Interviewer: The target is the cobalamin biosynthesis protein CbiX from Pseudomonadota.

Target sequence: MDGLLLFAHGARDPLWARPFHAVEARVRAARPGLPMVLAYLEFMQPELETAAHQLAEQGCTRIHIVPMFLGTGGHVRRDIPPMLERLQSHYGTRIEWLLHPALGEQDRVLQAMTDASLAWLDASPAPQQEPS

Starting minibinder: REYRSYEEFFEREFGGDPEAFIERLLRQAESIQRALGSRAAERAVRLLERIRSRGDPRLFRRLLREADRERRRRGRRPSILFFLLFLAAKLRRR

Predicted starting complex, target first:
């Protein structure tokens, strides 16, 4: 059984998490039976390793770890491999832990950000007939 | 689950099947390579492919023993991730 572990950095301001909660809700609506947890590296609960244990306890045998970041930063490169080693030591081979590239590195996400940015420009409708 | 050696880990978790172990190692190494751009993971993939193509049980068992000595020196337990780090380091030497 596959599980989805989404994670973000976290912040002291709880409003910071609104877009991540929105993605979580959309995933649950699209796949209601999917074991899934949204977790944070700092400041917010659950912490990433705690969420990994929660999914393992739901009987997942393959857990997809998806960083909700624009890019892979030093925190991910430094902190995730030791966490994976601890998880592998604890669960053995019963669970396969798959770390995926940060969402911001995916072409579909980049395209969506491009489209959204340009939509603001295109929504400025003062008709302008400037020569080229 | 705790294992006293990589040989025990390999026998208990993979039924003593080198192909199953190598396949699991490759999946993890490729995941890490894609996610982090790790040169260490890339080296591990290359060495694993060579081990698989050689199909030499004596070489494979030697690697298990060597990895076990290295993880003991560092106070680590047998794991998929540590074995990959061991392989990556081994290929870097000339």
């Amino acid at each position: 059984m596959d599980g989805l572990l989404l994670f973000a950095h976290g912040a002291r301001d709880p409003l910071w998490a609104r877009p991540f909660h929105a993605v979580e809700a959309r995933v649950r609506a699209a796949r209601p039976g999917l074991p899934m947890v949204l977790a944070y590296l700092e400041f917010m609960q659950p912490e990433l390793e705690t969420a990994a244990h929660q999914l393992a306890e739901q009987g997942c045998t393959r857990i997809h770890i998806v960083p909700m970041f624009l890019g892979t930063g030093g925190h991910v490169r430094r902190d995730i491999p030791p966490m994976l080693e601890r998880l592998q030591s604890h669960y053995g081979t019963r669970i396969e832990w798959l770390l995926h590239p940060a969402l911001g590195e995916q072409d579909r996400v980049l395209q969506a950000m491009t489209d959204a940015s340009l939509a603001w420009l295109d929504a400025s409708p003062a008709p302008q007939q400037e020569p080229s | 689950r705790e294992y006293r050696s990589y040989e025990e880990f390999f026998e208990r978790e993979f039924g003593g099947d080198p192909e199953a172990f190598i396949e699991r190692l490759l999946r993890q190494a490729e995941s890490i390579q894609r996610a982090l751009g790790s040169r260490a993971a890339e080296r591990a993939v290359r060495l694993l492919e060579r081990i698989r193509s050689r199909g030499d049980p004596r070489l494979f068992r030697r690697l298990l023993r060597e990895a076990d000595r290295e993880r003991r020196r560092r106070g680590r337990r047998p794991s998929i991730l540590f074995f990959l780090l061991f392989l990556a380091a081994k290929l870097r030497r000339r």

All structures and binding outcomes here are computer predictions, not measurements.

What does the binder edit R24K+R76N do?

Designer: Binder Arg24 hydrogen-bonds to the backbone of target Thr93 and rests against target Glu96, while binder Arg76 forms a salt bridge with target Glu85. This design is expected to be a weaker binder than the start, which remains the working design. No reliable pose emerges, but asparagine cannot keep the salt bridge, which may contribute.

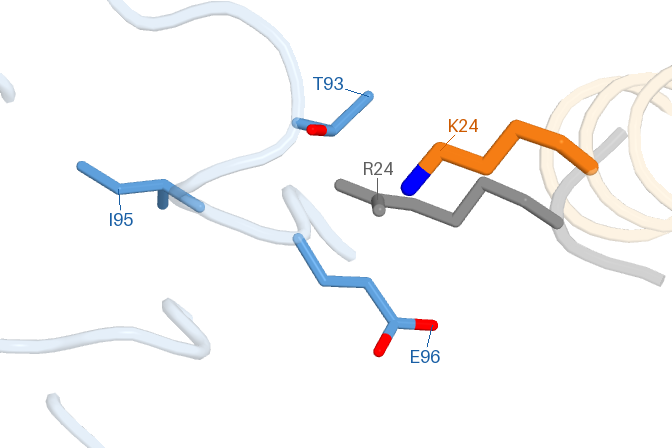
R24K beside target Thr93, Ile95 and Glu96, with the old side chain gray, the new one orange and target residues blue. Dashes in these pictures mark polar contacts in a single prediction; the text follows the consensus of the predictions, so the two can differ.

Interviewer: What about S31A+L81Y?

Designer: Binder Ser31 hydrogen-bonds to the backbone of target Leu99, and binder Leu81 lies against target Pro81 and Glu85. Weaker binding is expected, with the placement uncertain. Alanine lacks the hydroxyl and tyrosine may be too bulky; either could be responsible.

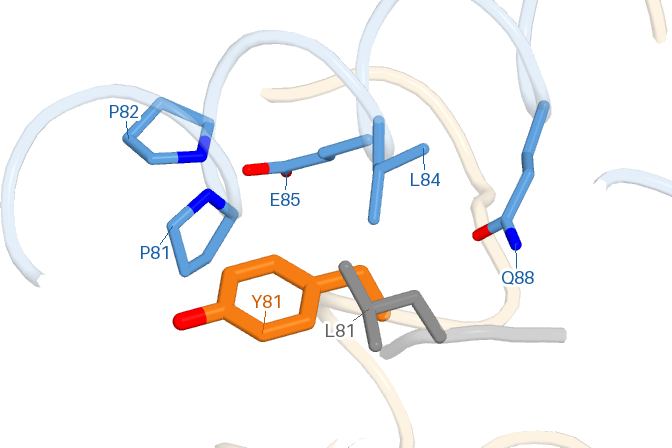
L81Y near target Pro81, Glu85 and Gln88.

Interviewer: And P18F+I32Y?

Designer: Both sit in the binder's second helix, without steady target contact. The pair is expected to give a weaker binder. There is no dependable pose, so contacts cannot explain why.

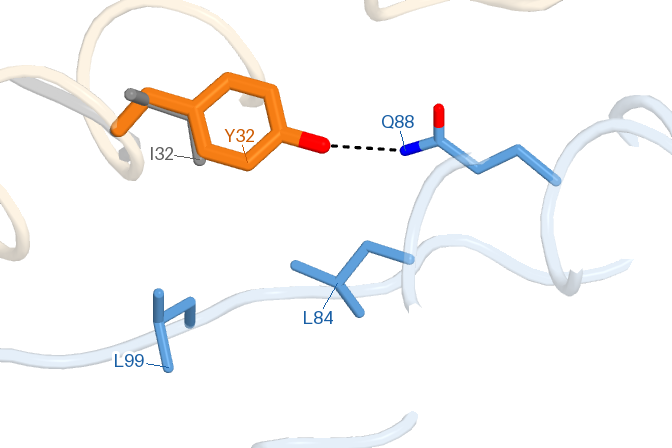
I32Y near target Leu84, Gln88 and Leu99.

Interviewer: How does F14Q+R24H fare?

Designer: Binder Phe14 and Arg24 both lean on target Thr93, and the arginine also bonds to its backbone. A weaker binder is predicted, with no settled arrangement. Glutamine may offer less packing surface, or histidine too little reach.

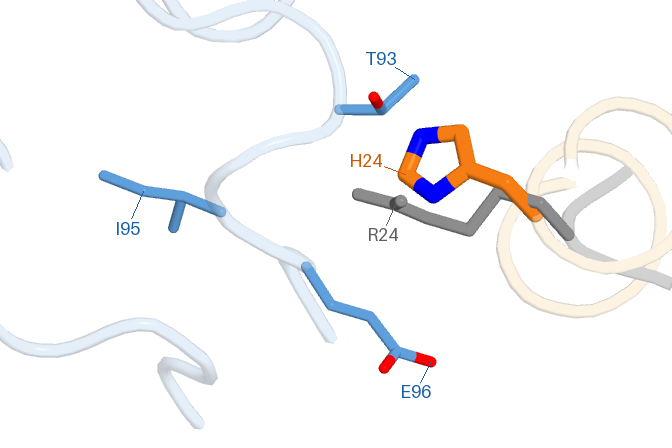
R24H beside target Thr93, Ile95 and Glu96.

Interviewer: What happens with A35H+L81M?

Designer: Binder Ala35 nestles against target Leu99 and His100, and binder Leu81 against the target helix bearing Pro81. Binding is expected to weaken. The pose is uncertain, though histidine could crowd a spot that suits alanine.

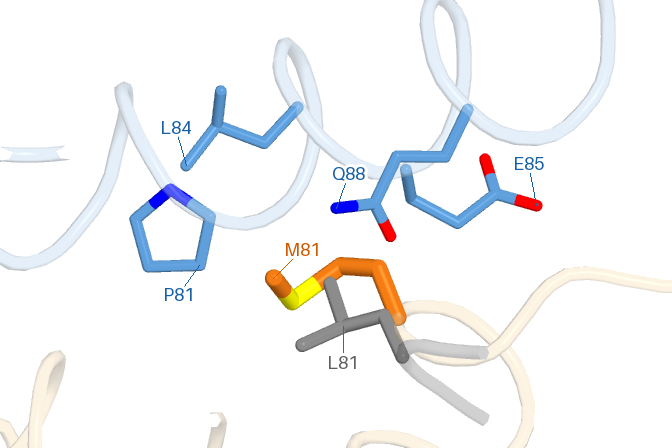
L81M near target Pro81, Glu85 and Gln88.

Interviewer: And E13D+R46E?

Designer: Binder Glu13, in the first helix, touches and hydrogen-bonds to target Thr93; binder Arg46, in the third, has no lasting contact. This is expected to be a stronger binder and becomes the working design. Binder Asp13 adds a bond to that threonine's backbone, while Glu46 stays off the interface. Binder Tyr3 and Phe9 now meet target Gly92, and binder Pro78 bonds through its backbone to target Ser89, though binder Leu81 leaves target Glu85. The shorter acid may draw the target loop closer, but neither edit is tested alone.

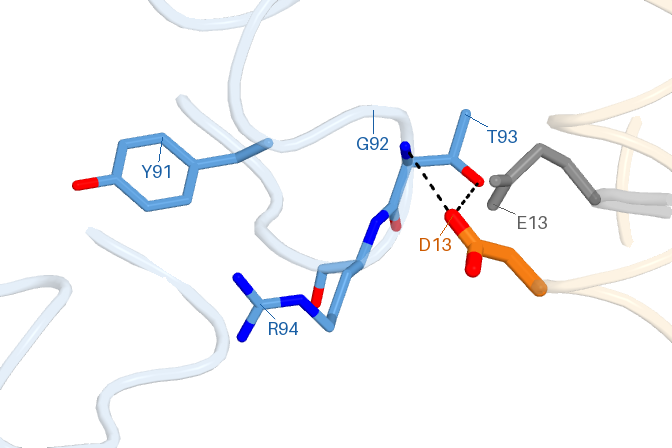
E13D beside target Tyr91, Gly92, Thr93 and Arg94.

Interviewer: What does I80V do?

Designer: Binder Ile80, in the fifth helix, touches target Gln88 and Thr93, with a backbone hydrogen bond to the glutamine. Stronger binding is expected, so the edit is kept. Valine retains only the hydrogen bond, so the contacts do not account for the gain.

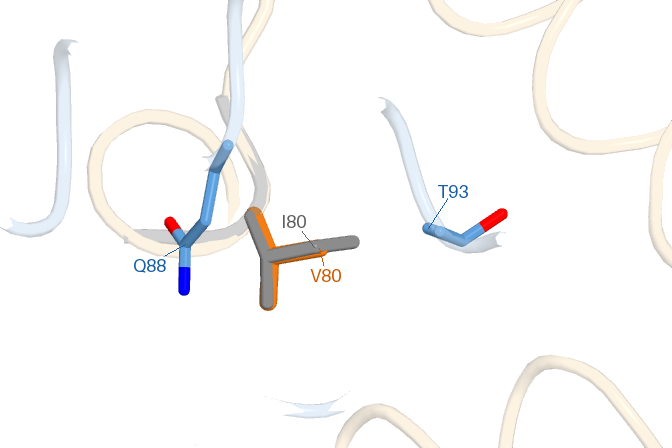
I80V near target Gln88 and Thr93.

Interviewer: How about Y3F+P18L?

Designer: Binder Tyr3, in a loop, rests on target Tyr91, Gly92 and Arg94; binder Pro18 has no steady partner. The design is expected to bind more strongly, and both edits carry forward. Neither new residue holds a target contact, and binder Asp13 loses its packing and its bonds to the target backbone, leaving the improvement unexplained.

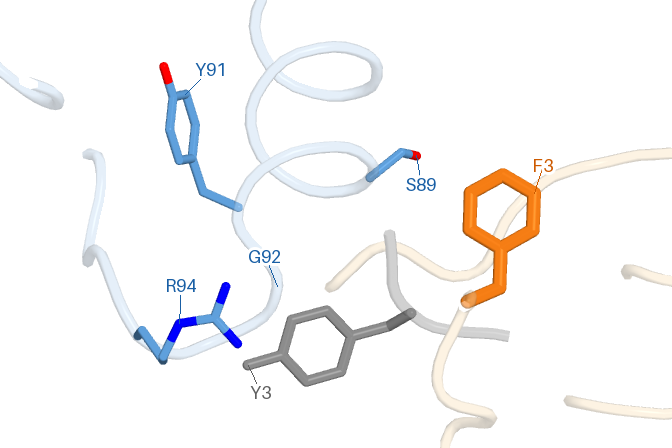
Y3F near target Tyr91, Gly92 and Arg94.

Interviewer: And F9W?

Designer: Binder Phe9, in the first helix, covers target Gly92 and Thr93. Tryptophan is expected to make a stronger binder and joins the working design. It covers the same residues, while binder Asp13 regains packing against target Thr93 and binder Val80 settles against target Gln88. Binder Leu36 stops packing against target Arg77. The broader ring probably fits this loop better, as glycine leaves the backbone exposed.

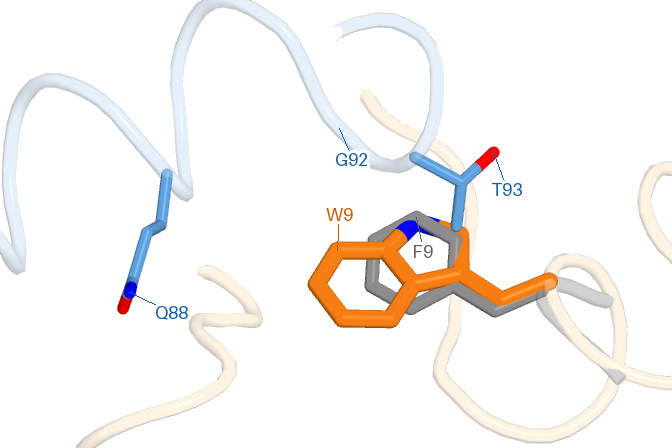
F9W beside target Gln88, Gly92 and Thr93.

Interviewer: What comes of A35T+L81A?

Designer: Binder Ala35 now touches target Leu99, His100 and Pro101, and its backbone bonds to target Thr72. Binder Leu81 lies on target Pro81 and Glu85. A much weaker binder is expected, with no trustworthy pose. Branched threonine may crowd one site while alanine underfills the other.

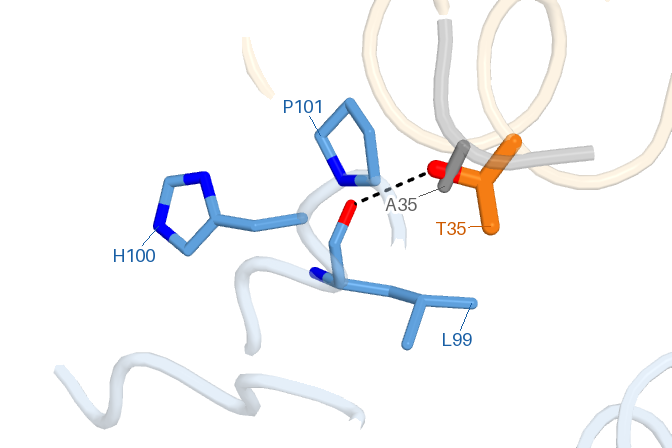
A35T beside target Leu99, His100 and Pro101.

Interviewer: What about Q28N?

Designer: Binder Gln28, in the second helix, hydrogen-bonds to the backbone of target Trp97. The prediction is a weaker binder. Asparagine only grazes target Gln88, Trp97 and Leu98; it has the same amide but probably falls short of the strand.

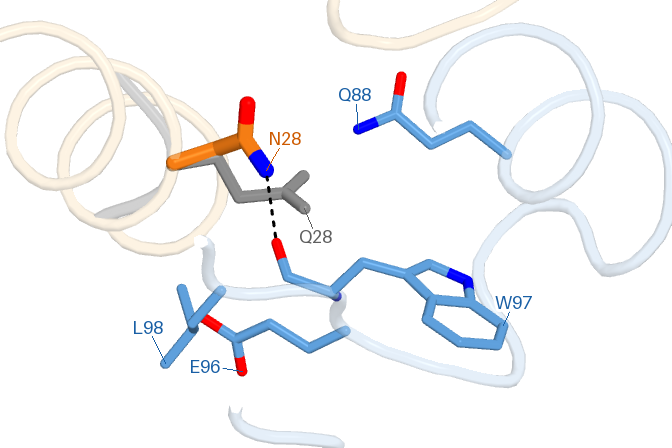
Q28N near target Gln88, Trp97 and Leu98.

Interviewer: And R74T?

Designer: Binder Arg74, in the fourth helix, makes no sustained target contact. Much weaker binding is expected. Threonine makes none either, but contacts shift elsewhere: binder Trp9 leaves target Gly92 and bonds to target Thr93, where binder Phe3 gains packing and Phe14 loses it. The cause may be indirect, as threonine suits helices less well.

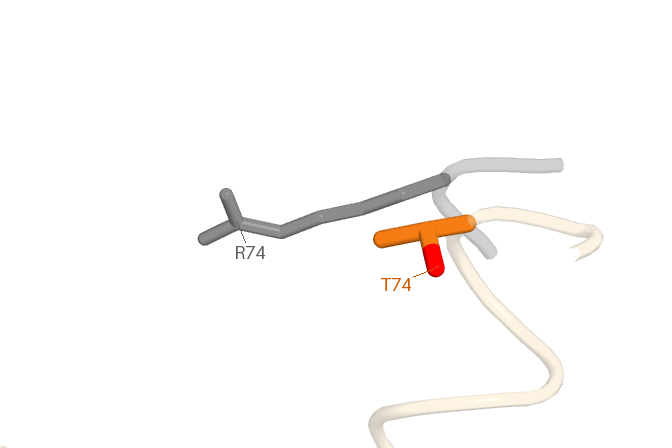
R74T, with no target residue close enough to draw.

Interviewer: How does D13T+S79N fare?

Designer: Binder Asp13 bonds to target Thr93, and binder Ser79, in a loop, touches target Glu85. This is expected to be a far weaker binder. The new threonine loses steady contact, and the asparagine moves to target Gln88. Binder Trp9, Phe14 and Arg24 also lose contacts with the target's Gly92–Thr93 loop, suggesting that aspartate helps organize this patch, although S79N could share the blame.

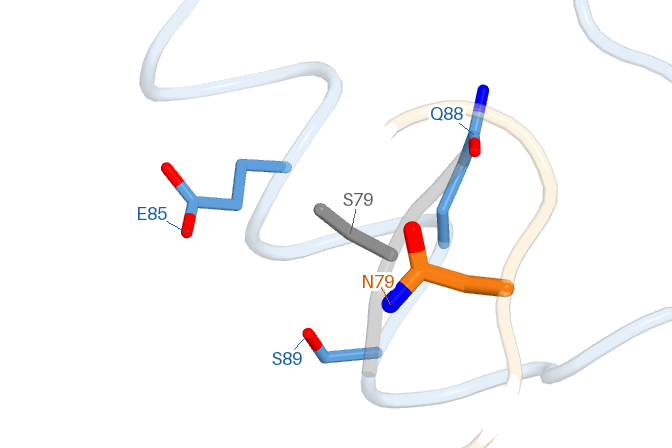
S79N near target Glu85, Gln88 and Ser89.

Interviewer: What does R34Q do?

Designer: Binder Arg34, in the second helix, only brushes target Pro101. Expected binding is about the same, and the working design stands. Glutamine brushes the same proline, so this side chain likely contributes little.

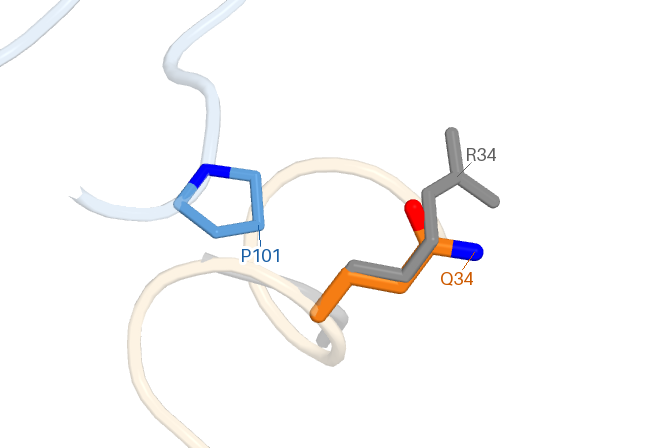
R34Q near target Pro101.

Interviewer: And R24N+V80T?

Designer: Binder Arg24 bonds to the backbone of target Thr93 and forms a salt bridge with target Glu96; binder Val80 engages target Gln88. A much weaker binder is predicted. Threonine preserves valine's contacts, but asparagine scarcely reaches the glutamate. Binder Gln28 loses its bond to target Trp97, though binder Ser31 gains contact with target Leu98. Losing arginine's length and charge seems the likelier cause, but is not isolated.

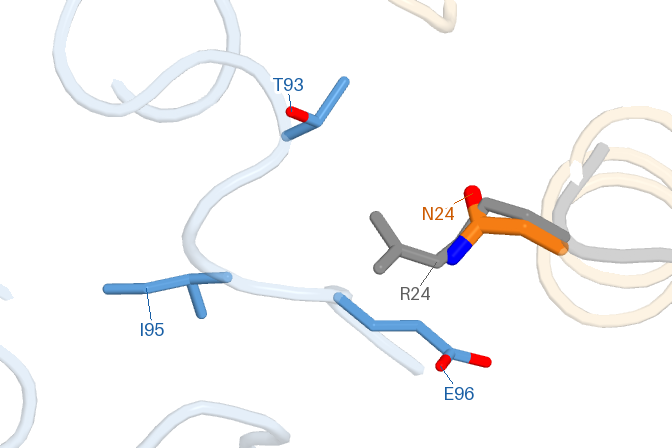
R24N beside target Thr93, Ile95 and Glu96.

Interviewer: What happens with A35N+R76K?

Designer: Binder Ala35 sits against target Leu99 through Pro101, and binder Arg76 pairs with target Glu85. Binding is expected to be far weaker, and the pose is unresolved. Asparagine may be too large, or lysine may miss arginine's geometry despite keeping its charge.

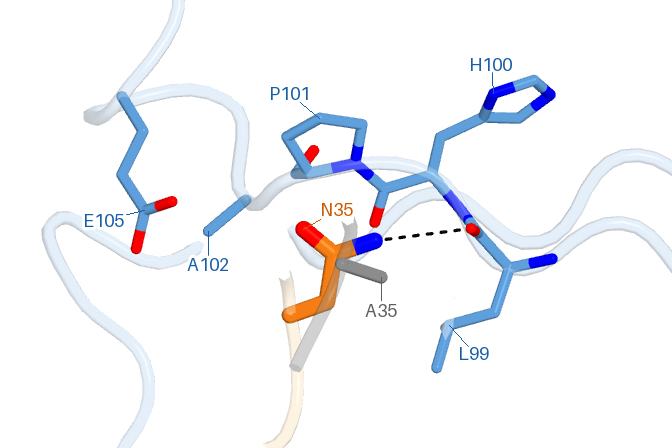
A35N beside target Leu99, His100 and Pro101.

Interviewer: And L36T+R76W?

Designer: Binder Leu36 touches target Leu99 and bonds through its backbone to target Arg77, while binder Arg76 holds its salt bridge. This is expected to be a much weaker binder. No reliable pose is found; reduced hydrophobic packing and the missing charge are both plausible causes.

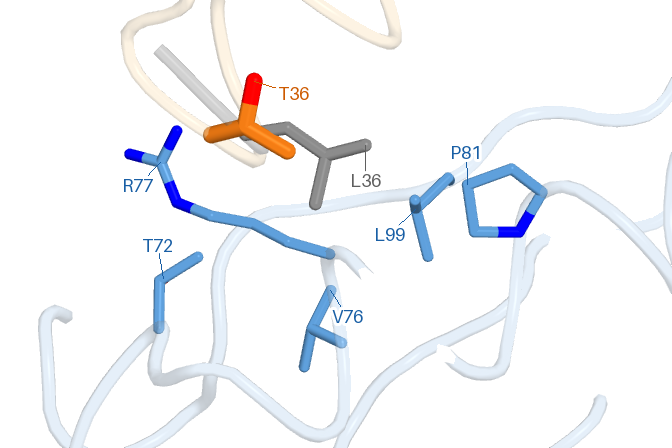
L36T near target Arg77, Pro81 and Leu99.

Interviewer: Which design is best overall?

Designer: The one carrying Y3F+F9W+E13D+P18L+R46E+I80V. It is expected to be a much stronger binder than the start, and its interface is predicted with confidence.

Final sequence: REFRSYEEWFERDFGGDLEAFIERLLRQAESIQRALGSRAAERAVELLERIRSRGDPRLFRRLLREADRERRRRGRRPSVLFFLLFLAAKLRRR

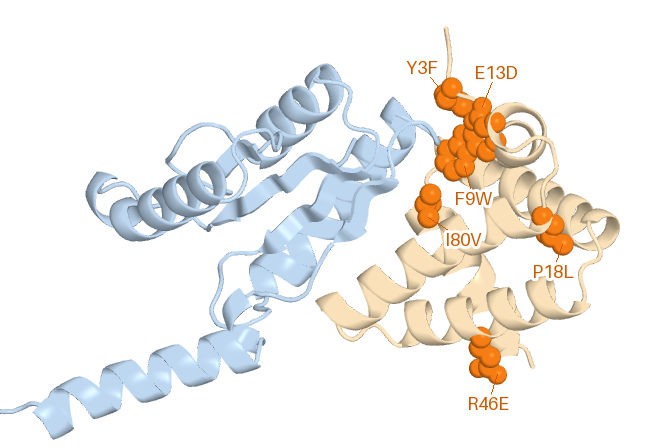
The final complex, with the target pale blue, the binder pale orange and side chains that differ from the start as orange spheres.

Interviewer: What does this target want from a binder?

Designer: At the target's Gly92–Thr93 loop, the predictions favor a broad aromatic at binder position 9, alongside a short acid at 13 and phenylalanine at 14.

Along the target strand from Glu96 to Leu99, they favor polar side chains with enough reach. Binder Arg24 and Arg27 pair with the glutamate, while binder Gln28 and Ser31 bond to the strand's backbone. The binder's small Ala35 and hydrophobic Ile32 and Leu36 gather around target Leu99.

At the target helix, they favor binder Arg76 opposite target Glu85, valine over isoleucine at binder position 80, and leucine at 81, with those last two bonding through their backbones to target Gln88.

They disfavor shortening binder Arg24 or Gln28, enlarging Ala35, and replacing Arg76 or Leu81, though all but Gln28 are judged from paired edits. They also favor keeping binder Arg74 over threonine, even though it has no steady contact with the target.